Interface mutations in an antibody Fv designed against bacterial ribonuclease P protein

Target, the protein component of bacterial ribonuclease P: MVPAQNRLKGAKEIKLLFEKGRGAFGILCGIKYRKNNLKISRFAFVVGLKVSKSAVKRNTAKRRLREAVRKHIKETKPGLDVAIIAKQAIIEAKFDQIEKDVVGLFKKIGLL

Starting Fv, heavy and light variable domains: VH: QVQLVQSGGEVKKPGASVKVSCKASGYTLTDQYNSWVRQAPGQGLEWMGWIALDYNVKKYAQKVQGRVSMTIDTHTSTANMELRSLRSDDTAVYYCAKGTNPDSIFGYDRGEIVWGQGTTVTVSS VL: DVVMTQSPLSLPVTLGQPASISCRSSQSDLQLFLREGLSWFQQRPGQSPRRLIYKSSDRDSGVPDRFSGSGSGTDFTLKISRVEAEDVGVYYCMQFWDDPDTFGGGTKVEIK

Here is the predicted structure of the unmutated complex.
């Protein structure tokens, strides 16, 4: 689980992130991000219906994204709000491929 | 310095299969990612699919789903596209493209995109 | 699937004059990374395609500064500030975020 302090939960903050945030994407997921002026970074995880009609599959993908972030959270720089948005290809991916995509995106935006 | 050389043109009958190869030379960092695009005579570009080996991802355009297979042999730096059950409307020039990373193949970010010279496939009865 | 609609289909231009090509996506807010995934390609007669612009407005290496891209929302534009003889060809926009992606229908630039 991502630590509670690192969870981005406000619907308004998440909407603003999608509307005003910078973006980058890889093979399995994309990210939207912006500065938050806090001493920590916060993360939201989005797996929409377009990714899979199965709630079980969407929840599994969401858990895998959370775990990939949790494994690296102590190395992340502070001060960003980040939404991680799944692509359809994530459904059939292995965890280490998901982790590679997340780490690569975090390095691309300077979070790692 | 990187060049992509595609296999030669082919004439096929409907119902046959064709395999187009695409070999990279002079640079090997593009052997994990490959894209295929085709262009029918007098028509625009049509994306066919792409492969990212290190993510175990293969994606094909809906029009060719079920008839196409894409592979990369990293030992020989050769990408292959096989299109089965050919129809006359598969007549086209087939291009391969490689990028230095997954982002560059599809224009997400800076990076090199290198194109093959094209392979003409003619399907006629 | 996302449809990319280009206009005009044919664009005769006098040498040294500007040219402007439009590309419009059929999808709006559901394409979170449309701007980040929008590219422009050039195909000269008898040649393979060449990328000119990525991320809507960033010129690729070796692309002359007379080419510029812009746009927001679902509407994007490629401009050539002063058309040269070597600019004859067909120009395509392409969007990629999820699957499957498509090229726009193309705009043929000719010298009149």
């Amino acid at each position: 689980m991502v630590p509670a302090q690192n969870r981005l939960k406000g619907a308004k903050e998440i909407k603003l992130l999608f509307e005003k945030g910078r973006g980058a994407f890889g093979i399995l997921c994309g990210i939207k991000y912006r500065k938050n002026n806090l001493k920590i970074s916060r993360f939201a995880f989005v797996v929409g219906l377009k990714v899979s009609k199965s709630a079980v599959k969407r929840n599994t993908a969401k858990r895998r994204l959370r775990e990939a972030v949790r494994k690296h959270i102590k190395e992340t720089k502070p001060g960003l709000d980040v939404a991680i948005i799944a692509k359809q290809a994530i459904i059939e991916a292995k965890f280490d491929q998901i982790e590679k995509d997340v780490v690569g995106l975090f390095k691309k935006i300077g979070l790692l | 310095q990187v060049q992509l050389v595609q296999s030669g043109g082919e004439v096929k009958k409907p119902g046959a299969s064709v395999k187009v190869s695409c070999k990279a030379s002079g640079y090997t960092l593009t052997d994990q990612y490959n894209s295929w695009v085709r262009q029918a005579p007098g028509q625009g570009l049509e994306w066919m699919g792409w492969i990212a080996l290190d993510y175990n991802v293969k994606k094909y355009a809906q029009k060719v789903q079920g008839r196409v297979s894409m592979t990369i042999d990293t030992h020989t730096s050769t990408a292959n596209m096989e299109l089965r059950s050919l129809r006359s409307d598969d007549t086209a020039v087939y291009y391969c493209a490689k990028g230095t990373n997954p982002d560059s193949i599809f224009g997400y970010d800076r990076g090199e995109i290198v194109w093959g010279q094209g392979t003409t496939v003619t399907v006629s009865s | 699937d996302v449809v990319m609609t280009q206009s005009p289909l044919s664009l005769p231009v006098t040498l040294g004059q500007p040219a402007s090509i439009s590309c419009r996506s059929s999808q709006s807010d559901l394409q979170l990374f449309l701007r980040e995934g929008l590219s422009w390609f050039q195909q000269r007669p008898g040649q393979s395609p060449r990328r000119l612009i990525y991320k809507s407005s960033d010129r690729d290496s070796g692309v002359p500064d007379r080419f510029s891209g812009s746009g927001s929302g679902t509407d994007f534009t490629l401009k050539i500030s002063r058309v040269e003889a070597e600019d004859v060809g067909v120009y395509y926009c392409m969007q990629f975020w999820d699957d499957p992606d498509t090229f726009g229908g193309g705009t043929k630039v000719e010298i009149k």

The site centred on a strand and loop of the target that expose hydrophobic Phe25, Ile27 and Leu28. Beside them lay target Lys32 and Lys87 on strands and Lys100, Asp101 and Lys108 on a helix. The heavy chain mainly covered Ile27 and the helix, and the light chain the region around Phe25 and Lys32.

All structures and binding outcomes described here were computed by a prediction model, not measured. Numbering is sequential along each chain. Antibody residues are marked heavy or light, and the residues they contact belong to the target. Each variant was compared with its parent, the best design up to that point.

The first variant combined heavy Val57→Phe, Pro102→Ile and Tyr108→Ile. Heavy Val57 had rested against target Ile27 and Ala89, heavy Tyr108 lay on Phe25, and heavy Pro102 had no stable contact. Computed binding went down. Heavy Phe57 left Ile27 for Leu28, Ala89, Glu92 and Ala93, while heavy Ile108 stayed on Phe25 and heavy Ile102 engaged nothing consistently. Reduced coverage of target Ile27 may have contributed.

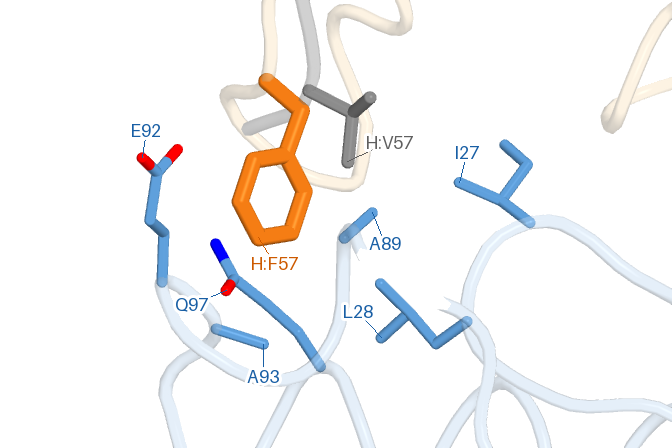
Heavy Val57→Phe near target Ile27, Leu28 and Ala89, with the old side chain gray, the new one orange and target residues blue. Each close-up shows one of several predicted models, with close polar atoms joined by dashes; only those that persist from model to model count as bonds in the text.

Variant 2 carried heavy Ala52→Met, Tyr55→Pro and Asn56→Gly. Heavy Tyr55 had spanned target Ile27, Leu28, Gln97 and Lys100 and hydrogen-bonded to Asp101; heavy Ala52 touched Ile27, and heavy Asn56 grazed Gln97. The predicted effect was negative. Heavy Met52 remained on Ile27, but heavy Pro55 reached only Gln97, with a backbone hydrogen bond. Proline lacks tyrosine's aromatic face and hydroxyl, a likely cost that new contacts elsewhere did not offset.

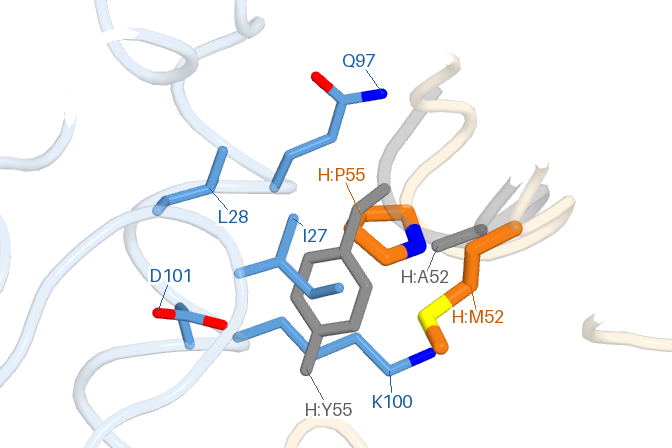
Heavy Tyr55→Pro and Ala52→Met with target Ile27, Leu28, Gln97, Lys100 and Asp101.

In variant 3, heavy Tyr55→Asp accompanied heavy Tyr108→Leu and light Leu32→Ile. The two tyrosines had made the contacts described above, and light Leu32 had packed against target Phe18 and Ile85, its backbone hydrogen-bonded to Lys32. Predicted affinity decreased sharply. The complex could not be modelled with confidence, so the new contacts are unknown. A carboxylate at heavy 55 would plausibly suit neither the hydrophobic loop nor the like charge of target Asp101.

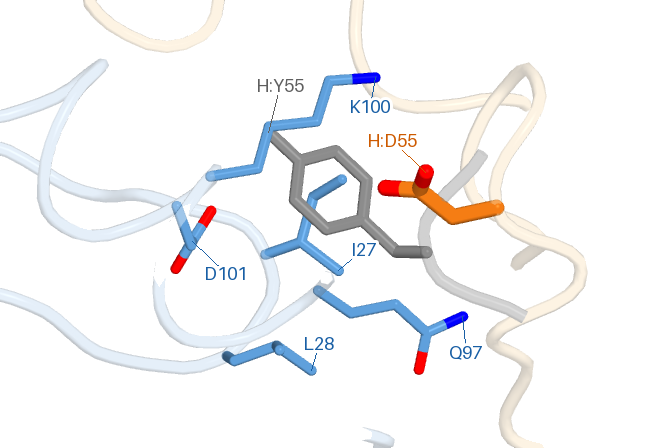
Heavy Tyr55→Asp with target Ile27, Leu28, Lys100 and Asp101.

Variant 4 introduced heavy Tyr108→Gly with light Leu32→Pro and Phe33→Met. Besides the two positions just described, this altered a ring that lay across target Gly23 to Phe25, Gly30 to Lys32, and Ile85. The variant ranked about level with the parent. Light Met33 covered much of the same surface, light Pro32 kept its packing without the hydrogen bond, and heavy Gly108 scarcely reached Phe25. These positions apparently did not require their original side chains.

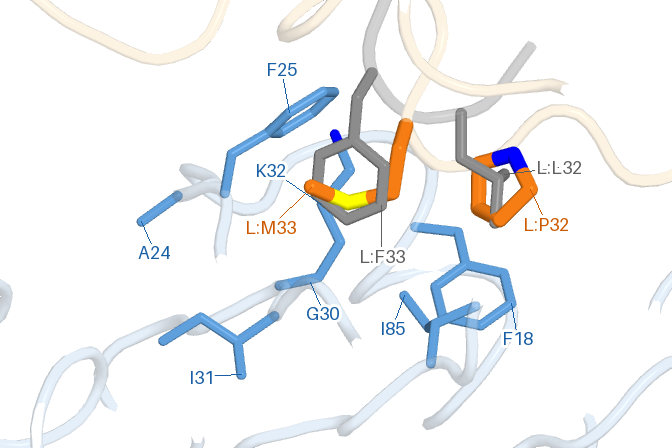
Light Phe33→Met and Leu32→Pro with target Phe18, Phe25, Lys32 and Ile85.

Next came heavy Asp103→Tyr with light Glu36→Leu and Trp97→Glu. Heavy Asp103 and light Glu36 had formed salt bridges with target Lys108 and Lys32, respectively. Light Glu36 also hydrogen-bonded to the Gly23 backbone, and light Trp97 lay against Phe25, Gly30 and Lys87. The mutations were predicted to impair binding. Heavy Tyr103 packed against Gly26, Gly104 and Lys108, but both salt bridges disappeared, light Leu36 retained only Gly23, and light Glu97 just brushed Phe25. Lost charge pairing and lost aromatic packing were both plausible causes.

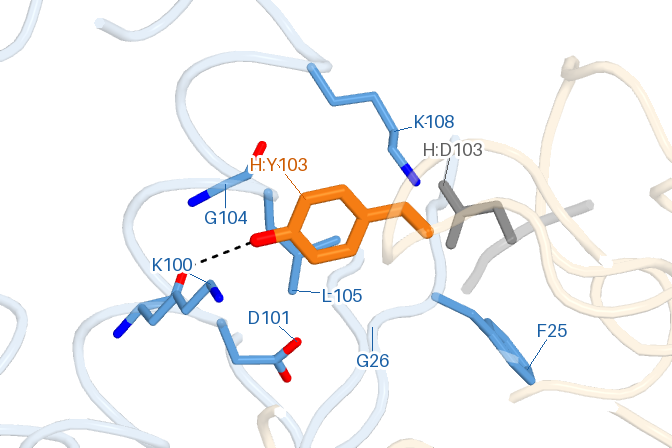
Heavy Asp103→Tyr with target Gly26, Gly104 and Lys108.

Variant 6 comprised heavy Ile105→Gly and Tyr108→Gln with light Phe96→Ala. Heavy Ile105 had no persistent contact, heavy Tyr108 lay on target Phe25, and light Phe96 skimmed Phe25 and Lys87. Predicted affinity increased, and this variant became the parent. Heavy Gln108 still packed against Phe25, while heavy Gly105 and light Ala96 lightly touched Ile27 and Phe25, respectively. The contacts did not explain the gain, although removing bulk may have let the loops settle more easily.

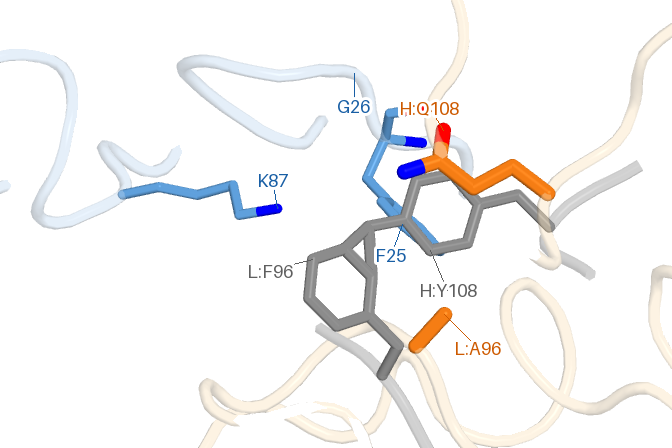
Heavy Tyr108→Gln and light Phe96→Ala with target Phe25, Gly26 and Lys87.

Variant 7 added heavy Tyr33→Ser and Tyr55→Met and light Gly37→Ser. Heavy Tyr33 and light Gly37 had only grazed target Ile27 and Phe25, respectively, whereas heavy Tyr55 linked the loop to the helix. Computed binding fell steeply. Light Ser37 packed against Phe25, but heavy Ser33 lost contact, and heavy Met55 gave up Ile27, Lys100 and the hydrogen bond to Asp101. This suggested that hydrophobicity alone was insufficient at heavy 55, though heavy Ser33 may have shared responsibility.

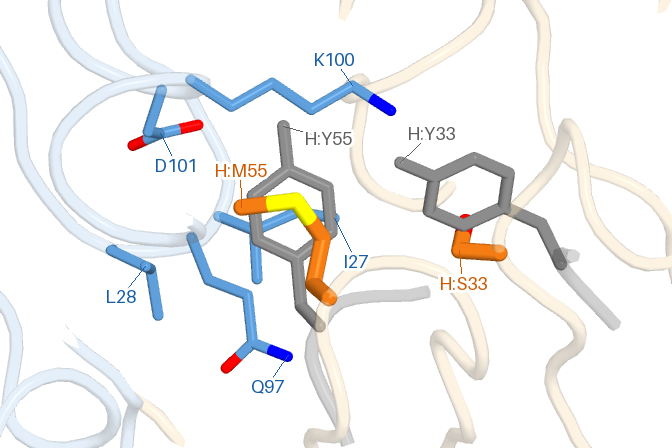
Heavy Tyr55→Met and Tyr33→Ser with target Ile27, Leu28, Lys100 and Asp101.

Heavy Pro102→Tyr and Asp103→Thr were then combined with light Phe33→Met. In this parent, heavy Pro102 had no stable partner, heavy Asp103 paired with target Lys100, and light Phe33 covered the strands around Phe25 and Lys32. The predicted effect was neutral. Light Met33 reproduced the ring's contacts, heavy Tyr102 reached Gly26 and Ile27, and heavy Thr103 lay on Phe25. The added packing may have balanced the lost salt bridge.

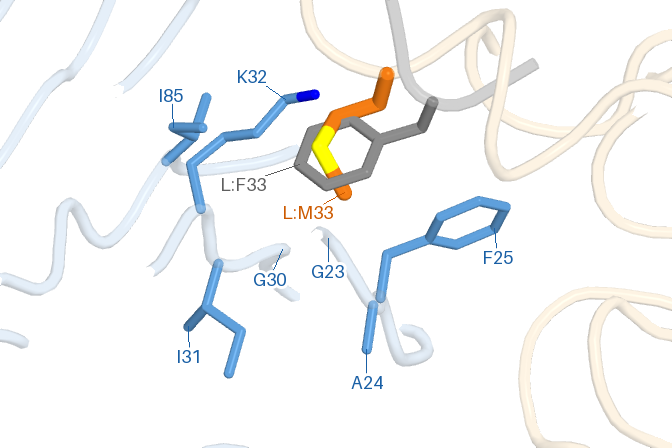
Light Phe33→Met with target Ala24, Phe25, Ile31, Lys32 and Ile85.

Variant 9 joined light Phe33→Met to light Asp98→Ala and heavy Tyr33→Leu. Light Phe33 sat on the same strands, light Asp98 formed a salt bridge with target Lys50, and heavy Tyr33 bordered Ile27. Computed binding was essentially unchanged. Light Met33 held most of its surface, heavy Leu33 kept a marginal contact with Ile27, and light Ala98 lost its partner. The Lys50 pairing therefore seemed dispensable.

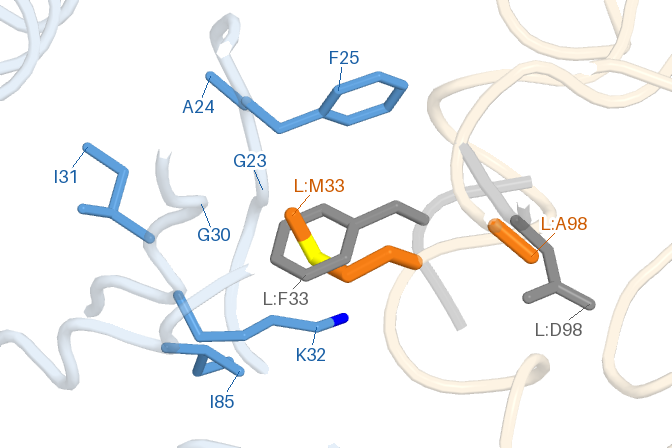
Light Phe33→Met and Asp98→Ala, shown with target Phe25, Gly30, Ile31 and Lys32.

Variant 10 contained heavy Tyr33→Asn, Ser104→Thr and Gln108→Arg. The original residues had grazed target Ile27, grazed Lys108 and packed against Phe25, respectively. It ranked far lower than the parent. Heavy Arg108 stayed on Phe25 and hydrogen-bonded to the Gly26 backbone, but brought a positive charge close to Lys87. Heavy Thr104 made only slight contacts, heavy Asn33 had no stable partner, and heavy Tyr55 lost its hydrogen bond to Asp101. Repulsion was one likely cause; another was a small polar residue at heavy 33, as in variant 7.

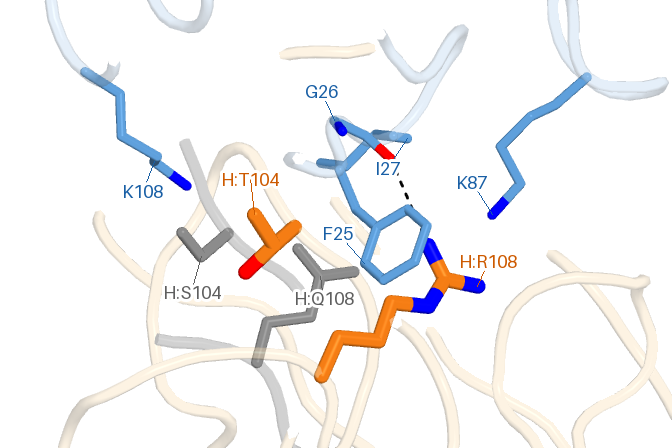
Heavy Gln108→Arg and Ser104→Thr with target Phe25, Gly26, Lys87 and Lys108.

In variant 11, heavy Asp54→Ser and Asp109→Glu accompanied light Gln31→Ser. The aspartates had formed salt bridges with target Lys100 and Lys108, respectively, and light Gln31 had no regular contact. Predicted affinity stayed about the same. Heavy Ser54 hydrogen-bonded to Lys100, heavy Glu109 preserved the Lys108 bridge, and light Ser31 remained unengaged. A neutral hydrogen bond appeared adequate at target Lys100.

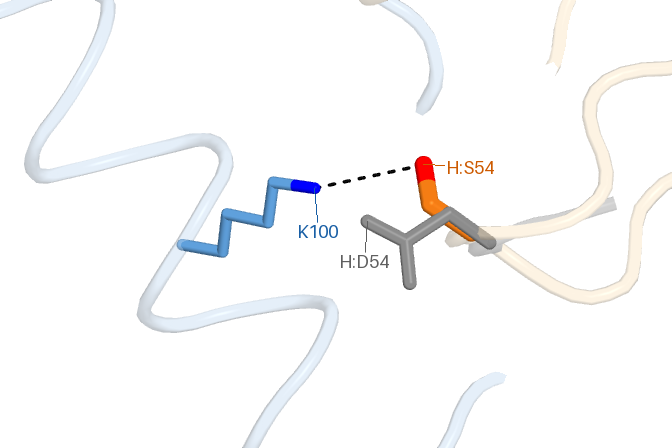
Heavy Asp54→Ser with target Lys100.

Variant 12 brought together heavy Lys59→Arg and Asp109→Asn with light Ala96→Gly. Heavy Lys59 had brushed target Gln88 and Ala89, heavy Asp109 paired with Lys108, and light Ala96 skimmed Phe25. There was little predicted effect on binding. All three replacements made only marginal contacts, so the Lys108 bridge was lost, while light Trp97 gained a backbone hydrogen bond to Lys87. The bridge may have contributed little, as is common for exposed charge pairs.

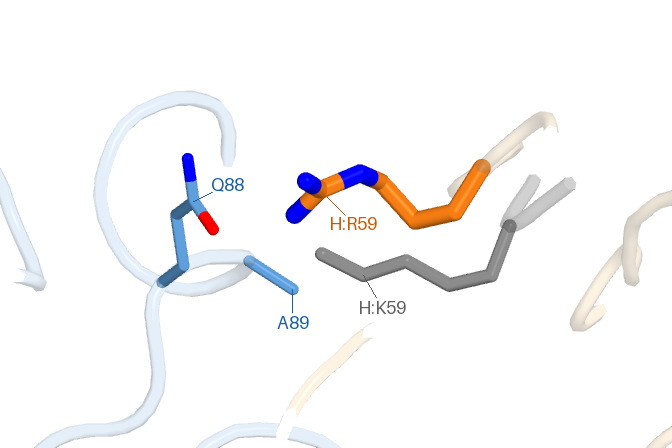
Heavy Lys59→Arg with target Gln88 and Ala89.

Variant 13 combined heavy Val57→Met with light Phe33→Met and Gly37→Ala. Heavy Val57 had touched target Ile27 and Ala89, light Phe33 covered the strands, and light Gly37 hardly reached Phe25. Computed binding went up, making this the new parent. Heavy Met57 retained Ile27, unlike the earlier phenylalanine, and extended to Leu28 and Gln97. Light Ala37 and Ala96 packed against Phe25, while light Met33 narrowed to Phe25 and Lys32. Because light Met33 had appeared in three neutral variants, the other two mutations were the likelier contributors, although neither was tested alone.

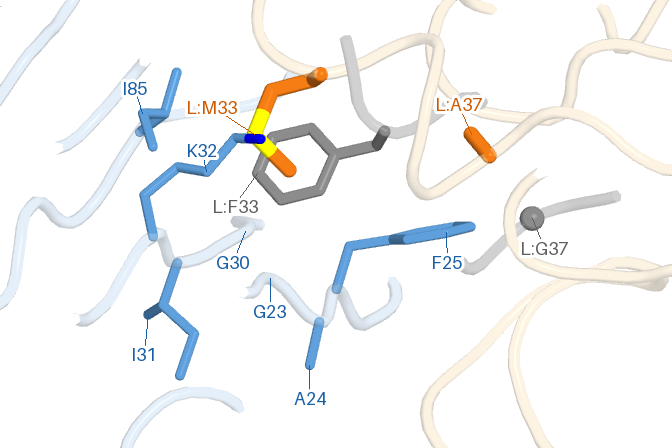
Light Phe33→Met and Gly37→Ala with target Phe25, Lys32 and Ile85.

Variant 14 carried heavy Trp50→Ser and Ala52→Met with light Arg35→Gln. Heavy Trp50 had packed against target Ile27, heavy Ala52 grazed it, and light Arg35 sat near the like-charged Lys32. The predicted effect was strongly negative. Light Gln35 removed that charge and heavy Met52 packed against Ile27, but heavy Ser50 lost contact and heavy Met57 left Leu28 and Gln97. Losing the tryptophan ring probably weakened the enclosure of Ile27, though heavy Met52, also present in variant 2, may have crowded it.

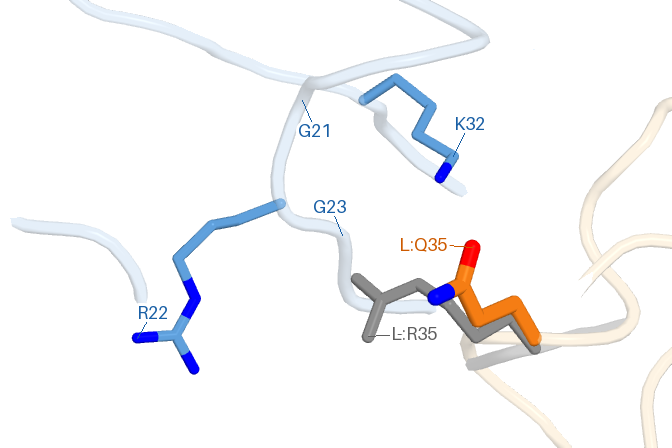
Light Arg35→Gln with target Gly21, Arg22, Gly23 and Lys32.

The best design overall was variant 13, which carried heavy Val57→Met, Ile105→Gly and Tyr108→Gln and light Phe33→Met, Gly37→Ala and Phe96→Ala. Its predicted binding ranked far higher than that of the starting Fv, and its interface was modelled with confidence.

Final Fv: VH: QVQLVQSGGEVKKPGASVKVSCKASGYTLTDQYNSWVRQAPGQGLEWMGWIALDYNMKKYAQKVQGRVSMTIDTHTSTANMELRSLRSDDTAVYYCAKGTNPDSGFGQDRGEIVWGQGTTVTVSS VL: DVVMTQSPLSLPVTLGQPASISCRSSQSDLQLMLREALSWFQQRPGQSPRRLIYKSSDRDSGVPDRFSGSGSGTDFTLKISRVEAEDVGVYYCMQAWDDPDTFGGGTKVEIK

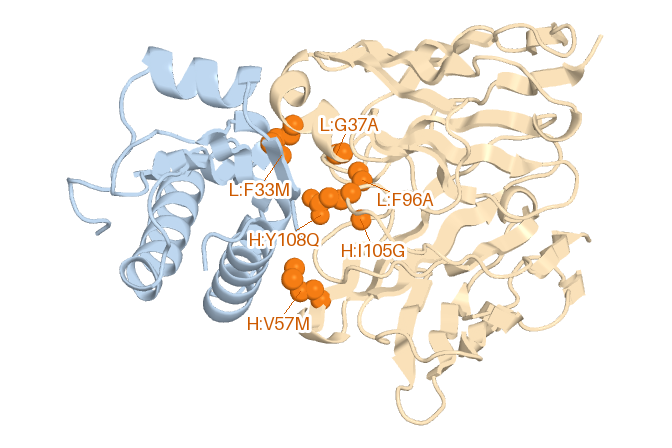
The final complex, with the target pale blue, the Fv pale orange and side chains that differ from the start as orange spheres.

Although the mutations were only assessed in groups, the predictions favored close packing around target Ile27 and Phe25. At Ile27, they favored a large aromatic at heavy 50, a flexible hydrophobic residue at heavy 57, and a tyrosine at heavy 55 that also hydrogen-bonds to target Asp101. At Phe25, they favored light Trp97 and Met33, with alanines at light 37 and 96 and a neutral glutamine at heavy 108. An acid at light 36 facing target Lys32 appeared worth keeping, whereas individual salt bridges to Lys50, Lys100 and Lys108 seemed replaceable. The changes to avoid, on these predictions, were replacing heavy Trp50 or Tyr55, putting a small polar residue at heavy 33, and placing a positive charge near target Lys87.